An exposed patch of aromatic side chains bordered by carboxylates poses two chemical problems at once. A binder has to cover the rings with a surface of matching shape, while leaving the nearby negative charges either in water or paired with polar partners. This was the situation at a site on a lipoyl-binding domain-containing protein from Acidobacteriota.

Target sequence: MIIRAEWPGYVVGVLVSPGQEVEEDESLMLLEGTDSGHTPFYVSAPESGKIKRILLEEGDFAEEDDELLELAEME

The starting design was a 79-residue minibinder: SSLEEGLSPAERERRRELRRLFMELWIEFYRIARENGVSEEALRRAFIEMLREFRRRGIIEPEELREMFRRHLERLLSQ

Computed backbone of the complex, before any changes:
């Protein structure tokens, strides 16, 4: 499944690596919003799985609905 | 999100509007909590919990979302 940005923001932390197993609600990325305060918000795993790909990295800007990560079922 | 499957076009648009409202409320929530000494780690956990609740409940009314934020802020500041 593709995990997408729910809001625009700058990627300021990538907390996982390709091949990493994650649990539901585990934090995957930290973003900063486009507001004047640069308010942080978090991307979490919607279900348990394995990180297959990381599609945006630290320093990248994500628009709303941009692809962030690919999560695969455990095999 | 899997919550948007099975929604009418109007319901999908309402949920997108509510996601934008969620972020507006989060910005104010974050500011208030930090001013009151709430840690970054506690705010990270609160964000994840609140977003999960928002998704699970299928909230479509702005006032219901504001009530959710008020309740979580009161809880966080009482600690």
């Amino acid at each position: 499944m593709i995990i997408r940005a729910e809001w625009p923001g700058y990627v300021v932390g990538v907390l996982v690596s390709p091949g990493q197993e994650v649990e539901e609600d585990e934090s995957l990325m930290l973003l900063e919003g486009t507001d004047s305060g640069h308010t942080p918000f978090y991307v979490s795993a919607p279900e348990s799985g394995k990180i297959k790909r990381i599609l945006l990295e630290e320093g990248d800007f994500a628009e709303e609905d941009d692809e962030l990560l690919e999560l695969a079922e455990m095999e | 999100s899997s919550l948007e499957e099975g929604l009418s076009p109007a319901e999908r648009e309402r949920r997108r509007e509510l996601r934008r409202l969620f972020m507006e409320l989060w910005i104010e929530f974050y500011r208030i909590a930090r001013e009151n000494g709430v840690s970054e780690e506690a705010l990270r956990r609160a964000f994840i919990e609140m977003l999960r609740e928002f998704r699970r409940r299928g909230i479509i009314e702005p006032e219901e979302l504001r009530e959710m934020f008020r309740r979580h802020l009161e809880r966080l500041l009482s600690q």

Every structure and binding outcome described here came from computational prediction, and none was measured.

The binder met the target with two helices. From helix 1, R19, F22 and M23 gathered around target W7, while W26, I27 and Y30 lay along target D35, T39 and P40. From helix 2, F47 touched target W7, F41 and Y42, and R44 leaned on that same tyrosine. Binder R20, R52 and R55 formed salt bridges with target E64, D25 and E6, respectively. Each mutant was made from the current lead and compared with it, beginning with this design.

M23H/R44D ranked far worse. Binder M23 had rested against target W7 and F41, and R44 against target Y42, but the mutant could not be placed reliably on the target. A polar ring in an aromatic patch and a new carboxylate facing an acidic protein were both plausible causes.

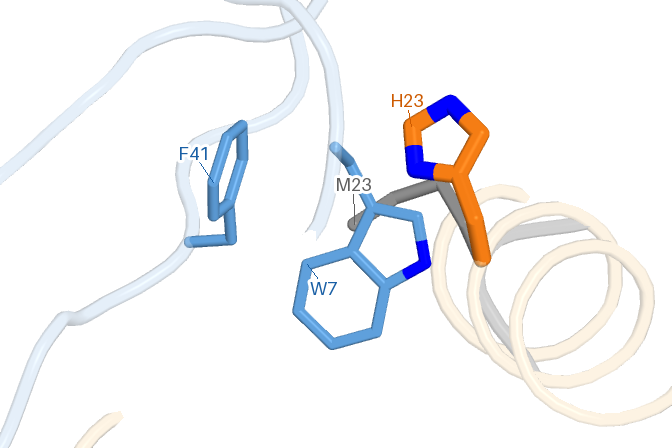
M23H overlaid on the earlier pose near target W7 and F41, with the old side chain gray, the new one orange and target residues blue. In every panel, a dashed line is a polar contact in that particular model; the text follows the consensus of the predictions, so the two can differ.

R44L/R55N brought a large predicted loss. It removed two arginines from helix 2, one lying against target Y42 and the other paired with target E6, and no dependable binding mode remained. Neither replacement had arginine's reach or charge, which may have mattered on this acidic surface.

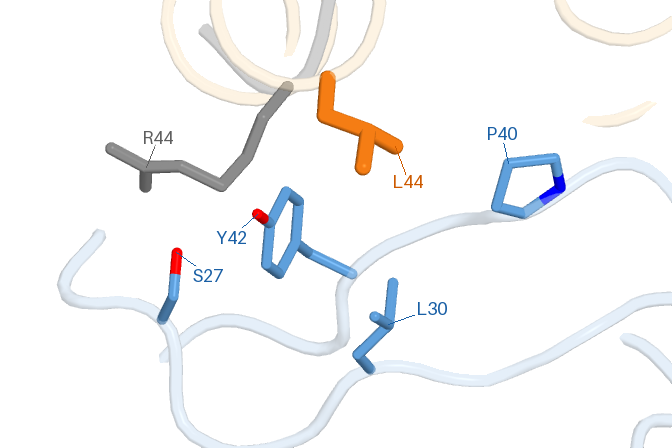
R44L beside target S27, L30, P40 and Y42.

With I27H/F47I, predicted affinity decreased sharply. Binder I27 had touched target D35 and T39, and F47 had spanned the aromatic patch. The new placement was too uncertain to interpret, though a smaller, branched isoleucine would be expected to cover those rings less well than phenylalanine.

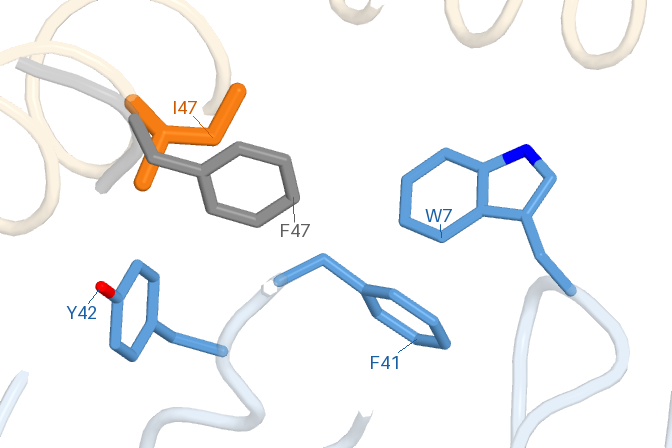
F47I superimposed on the earlier pose, with target W7, F41 and Y42.

I27T/I48L ranked better and became the current lead. The smaller T27 kept target D35 but let go of T39, which binder W26 now touched. On helix 2, I48 had pressed against target D25 and S44, whereas L48 only grazed S27, Y42 and S44. These lighter contacts did not readily explain the gain. Leucine's greater preference for helices may have contributed.

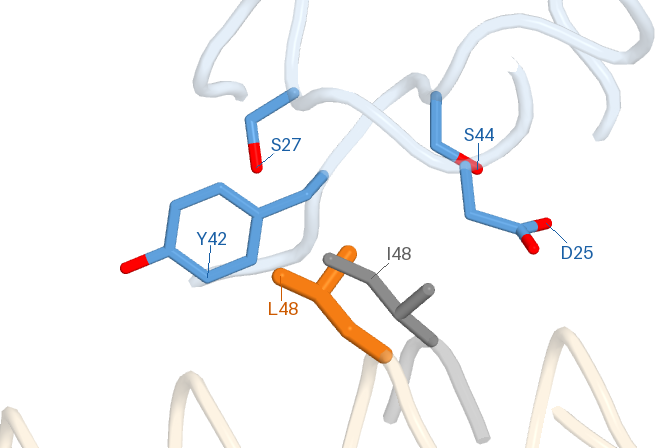
I48L among target D25, S27, Y42 and S44.

M23I/R55I underperformed badly in silico. The lead had used M23 to cover target W7 and F41, and R55 to pair with target E6 and hydrogen-bond to S44. The mutant gave no credible complex. Isoleucine could supply neither of those polar interactions, and probably lacked methionine's flexibility for fitting between rings.

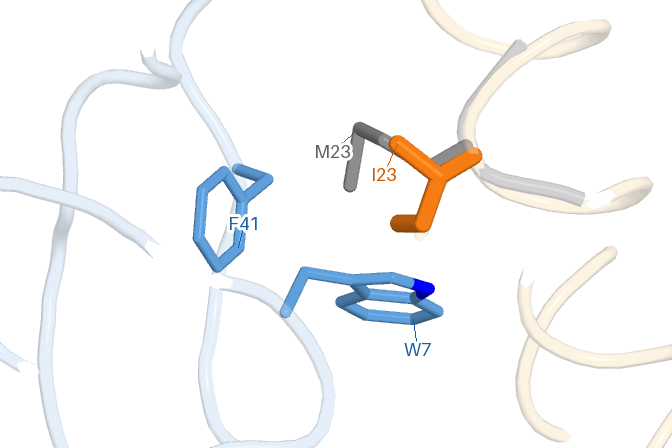
M23I laid over the earlier pose beside target W7 and F41.

T27L/Y30L produced a large predicted loss. On helix 1, L27 touched target T39 in place of D35, while L30 kept target P40 but lost the tyrosine's contact with T39. The two leucines may have covered this stretch less completely than the residues they replaced.

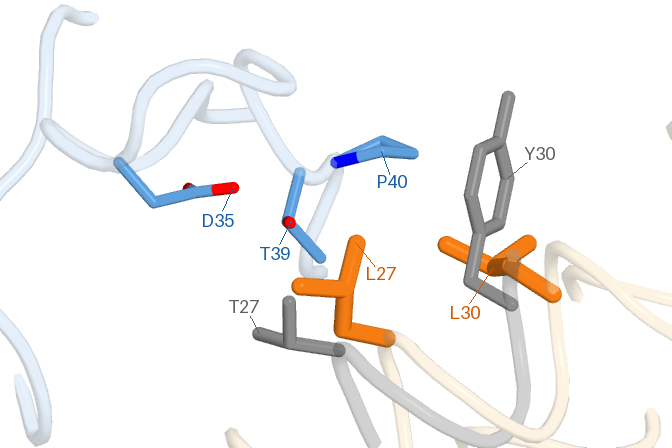
T27L and Y30L with target D35, T39 and P40.

Predicted affinity decreased with F22V/Y30Q. The binder adopted a different pose, in which V22 still reached target W7, but Q30 only brushed target G37, where the tyrosine had covered T39 and P40. Removing two broad rings from helix 1 may have loosened its hold on the original orientation.

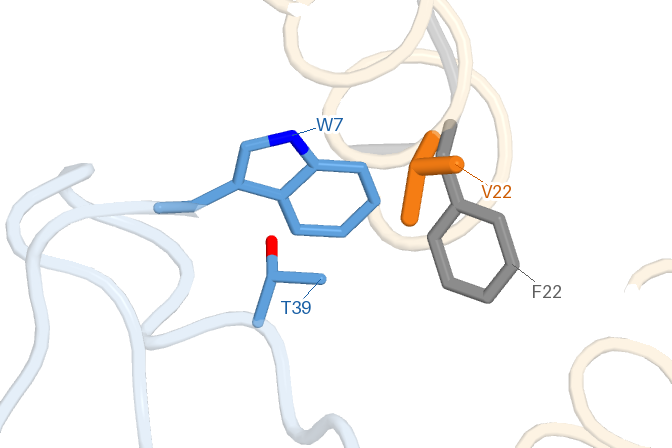
F22V near target W7 and T39, with the old binder superimposed on the new pose.

R20I/R44F ranked far below the current lead. Binder R20 had formed a salt bridge with target E64, and R44 had lain against target Y42. With both made hydrophobic, the prediction settled on no trustworthy arrangement, perhaps because the binder had given up too much complementary charge.

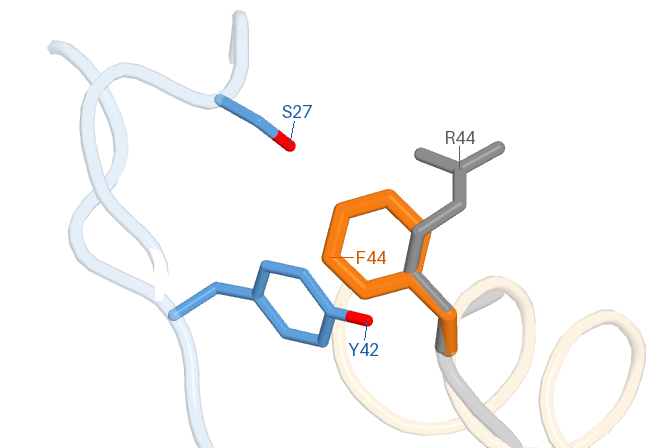
R44F overlaid on the earlier pose next to target S27 and Y42.

T27I/R44A gave a predicted gain and was carried forward. The restored I27 touched both target D35 and T39, where threonine had reached only D35, and even the small A44 kept contact with target Y42. Fuller packing at position 27 or alanine's helix preference could have helped. Either way, a design could rank well without arginine at position 44.

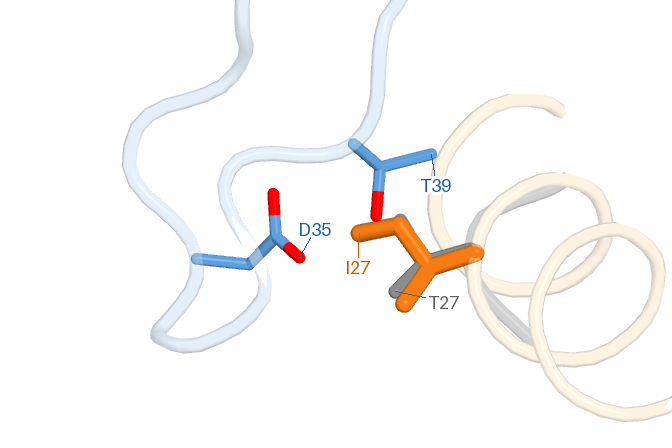
T27I beside target D35 and T39.

For W26M/L48Y, predicted affinity fell steeply. Binder W26 had rested on target T39 and hydrogen-bonded to the backbone of P40, while L48 had touched target Y42. No reliable complex emerged. Methionine has no counterpart to the indole NH, and tyrosine may have been too bulky at position 48, so either mutation could have been responsible.

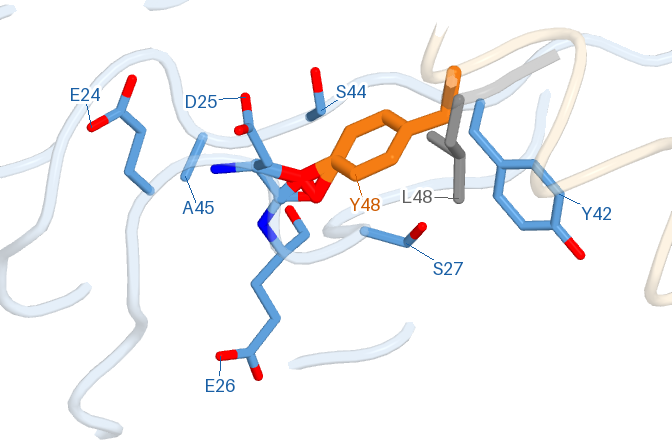
L48Y with nearby target residues, including D25, S27, Y42 and S44.

I27M/F47Y ranked far worse. M27 kept target D35 and T39 and added W7. Y47 held target F41 and Y42 and gained a hydrogen bond to the Y42 backbone, but lost W7. Although binder R20, E24 and R55 picked up contacts, R19 lost its backbone hydrogen bond to target W7 and the salt bridges it had been making with E64 and D65. The new interactions apparently did not make up for those displaced.

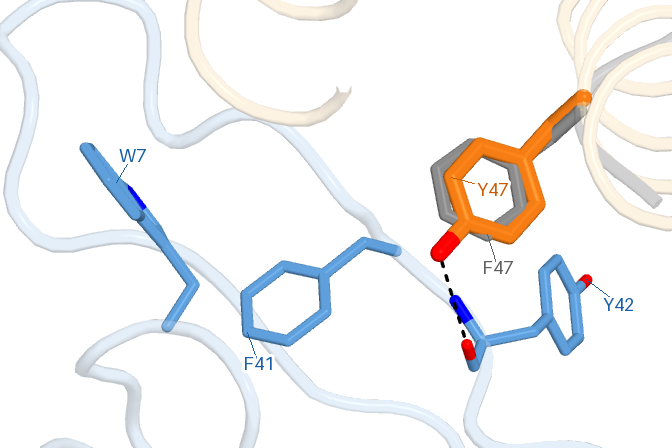
F47Y against target W7, F41 and Y42.

F22W/F47V led to a large decrease in predicted affinity. Both phenylalanines had touched target W7, with F47 also reaching F41 and Y42, and the mutant's position on the target was left uncertain. Enlarging one side chain while shrinking the other probably spoiled the fit around the target's tryptophan.

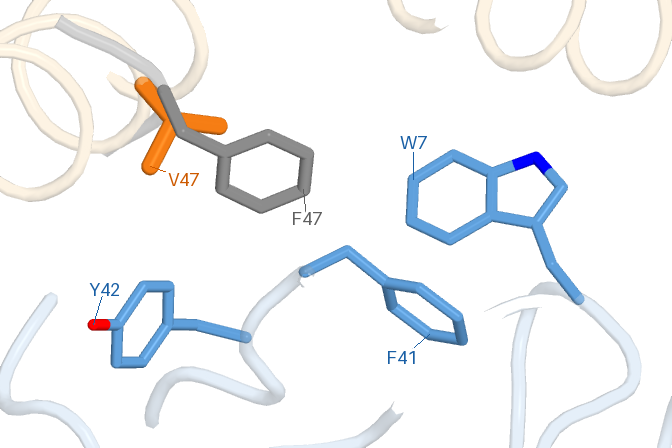
F47V placed on the earlier pose, with target W7, F41 and Y42.

Y30I/F47Y underperformed the current lead by a wide margin in silico. I30 retained target P40 but not T39, which binder M23 now touched, and binder R56 lost a salt bridge to target D25. Y47 kept all of phenylalanine's aromatic partners. Reduced coverage at position 30, or the cost of burying a hydroxyl at 47, might have accounted for the result.

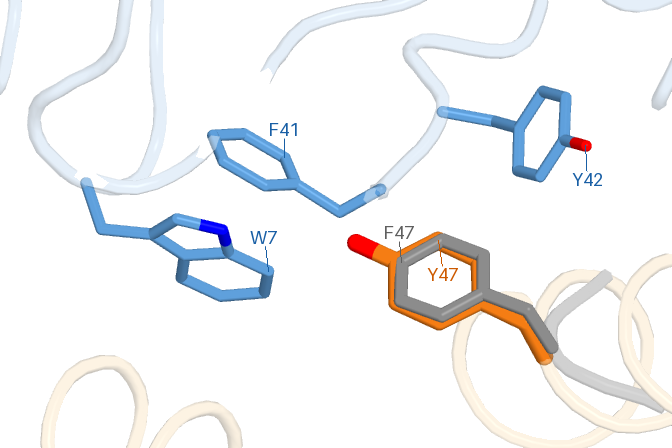
F47Y amid target W7, F41 and Y42.

A44V/R52L showed a predicted loss. V44 still touched target Y42 and L52 still touched target D25, but binder L48 lost its contact with Y42. Leucine offered the aspartate no opposite charge, and the branched valine may have disturbed packing along helix 2.

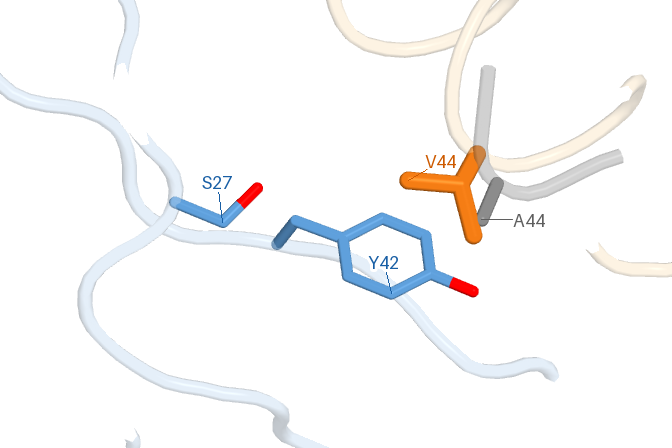
A44V next to target S27 and Y42.

R20Q/W26K ranked much worse. In the lead, R20 only skimmed target W7, whereas W26 had its contact with target T39 and its hydrogen bond to the P40 backbone. That made the missing tryptophan the likelier cause, though the mutant yielded no dependable structure in which to check.

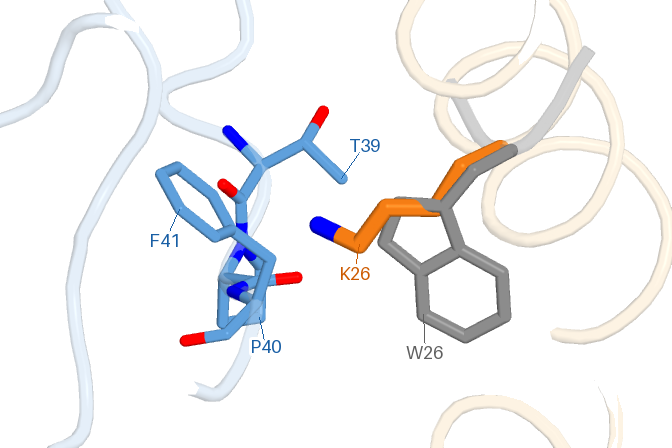
W26K superimposed on the earlier pose near target T39, P40 and F41.

R19L/Y30F caused a large predicted loss. Binder R19 had lain against target E6 and W7, made a backbone hydrogen bond to W7, and paired with E64 and D65. Y30 had covered target T39 and P40. The mutant could not be positioned with confidence. Losing arginine's salt bridges looked more serious than losing tyrosine's hydroxyl, but the two were not tested separately.

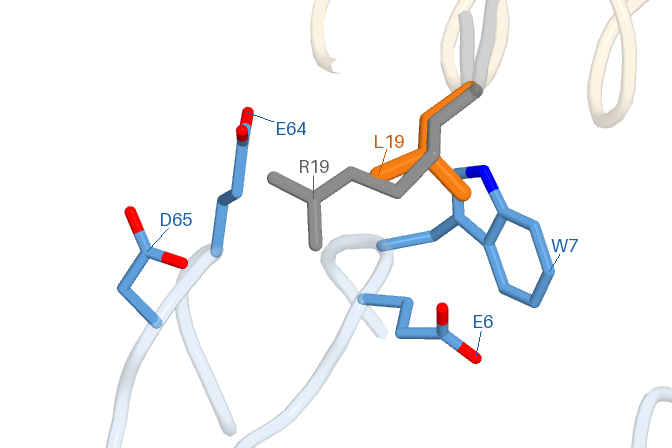
R19L overlaid on the earlier pose among target E6, W7, E64 and D65.

F47Y/L48I ranked far worse than the current lead. Y47 kept target W7, F41 and Y42 and added a hydrogen bond to the Y42 backbone, while I48 traded leucine's contact with target Y42 for D25 and S44. The contacts alone did not explain so large a drop. The hydroxyl may have been awkward to accommodate even with a partner, or isoleucine may have suited the helix less well.

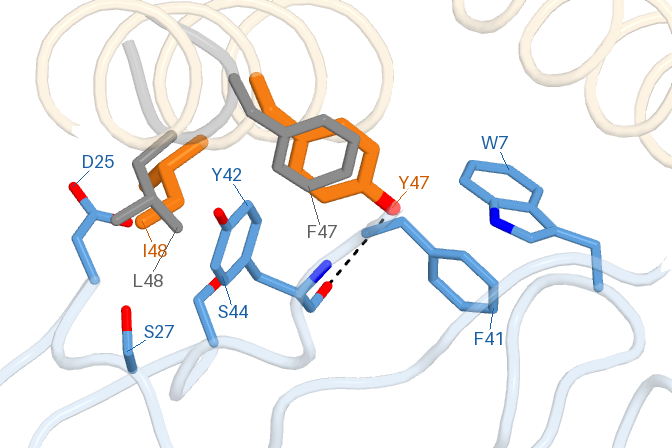
F47Y and L48I with target W7, D25, S27, F41, Y42 and S44.

With R15Y/A44R, predicted affinity increased, and the mutant became the current lead. On helix 1, Y15 lightly brushed target E6, where R15 had made no consistent contact. The restored R44 kept alanine's contact with target Y42 and added a hydrogen bond to S27. Meanwhile, binder L48 lost target Y42, and R56 lost salt bridges to target E24 and D25. The new hydrogen bond may have helped offset these losses, but Y15 could also have contributed.

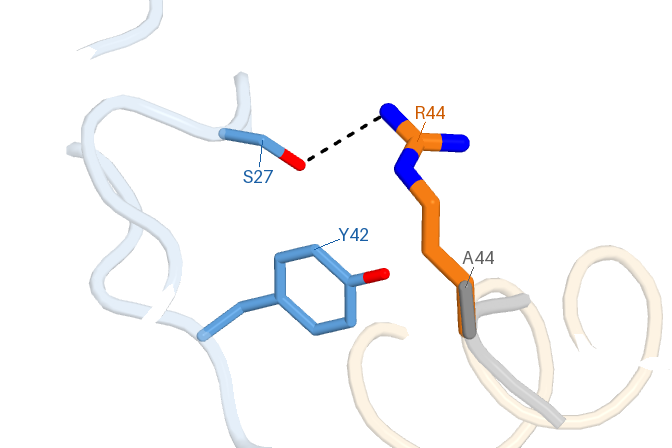
A44R beside target S27 and Y42.

M23L/F47I resulted in a large predicted loss. L23 kept target W7 but no longer reached F41, while I47 kept target F41 and Y42 but gave up W7. Binder L51 gained a contact with that tryptophan, apparently too little to compensate. Each original side chain had touched both W7 and F41, and neither replacement bridged the two rings.

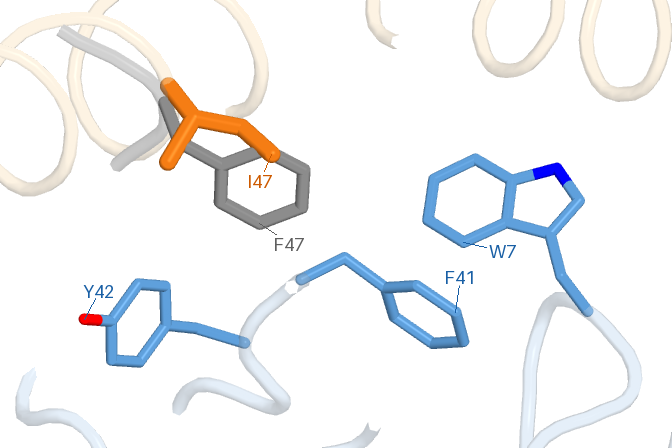
F47I against target W7, F41 and Y42.

The best design overall was therefore the lead produced by R15Y/A44R: SSLEEGLSPAERERYRELRRLFMELWIEFYRIARENGVSEEALRRAFLEMLREFRRRGIIEPEELREMFRRHLERLLSQ

It ranked far better than the starting design, and its interface was predicted with confidence. Because positions 27 and 44 had returned to their original residues, it differed from the start only by R15Y/I48L. Neither side chain made substantial contact in the final complex, so their effect may have been indirect.

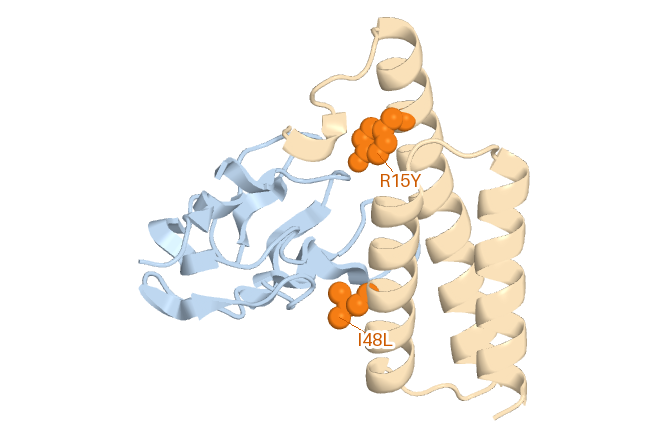
The final complex, with the target pale blue, the binder pale orange and the side chains changed by R15Y/I48L as orange spheres.

The predictions favored close hydrophobic coverage of target W7, F41 and Y42, with binder F22 against the tryptophan, a flexible M23 bridging W7 and F41, and F47 spanning all three. Beside this core, they favored W26 for its hydrogen bond to the target P40 backbone, and Y30 over target T39 and P40. Around the acidic rim, the best design used arginines: R16, R19 and R20 toward target E64 or D65, R52 against D25, and R55 toward E6 and S44. There was more latitude at binder position 27, where leads carried isoleucine or threonine, and at 44, where they carried arginine or alanine. Every improved lead had leucine at 48.

Since mutations came in pairs, these preferences remained inferences. Within that limit, the predictions argued against shrinking F47 or giving it a hydroxyl, replacing M23 or the aromatic residues at 22, 26 and 30, and exchanging R19 or R55 for neutral side chains. They favored a binder that fitted the target's rings closely and met the surrounding carboxylates with long, positively charged side chains.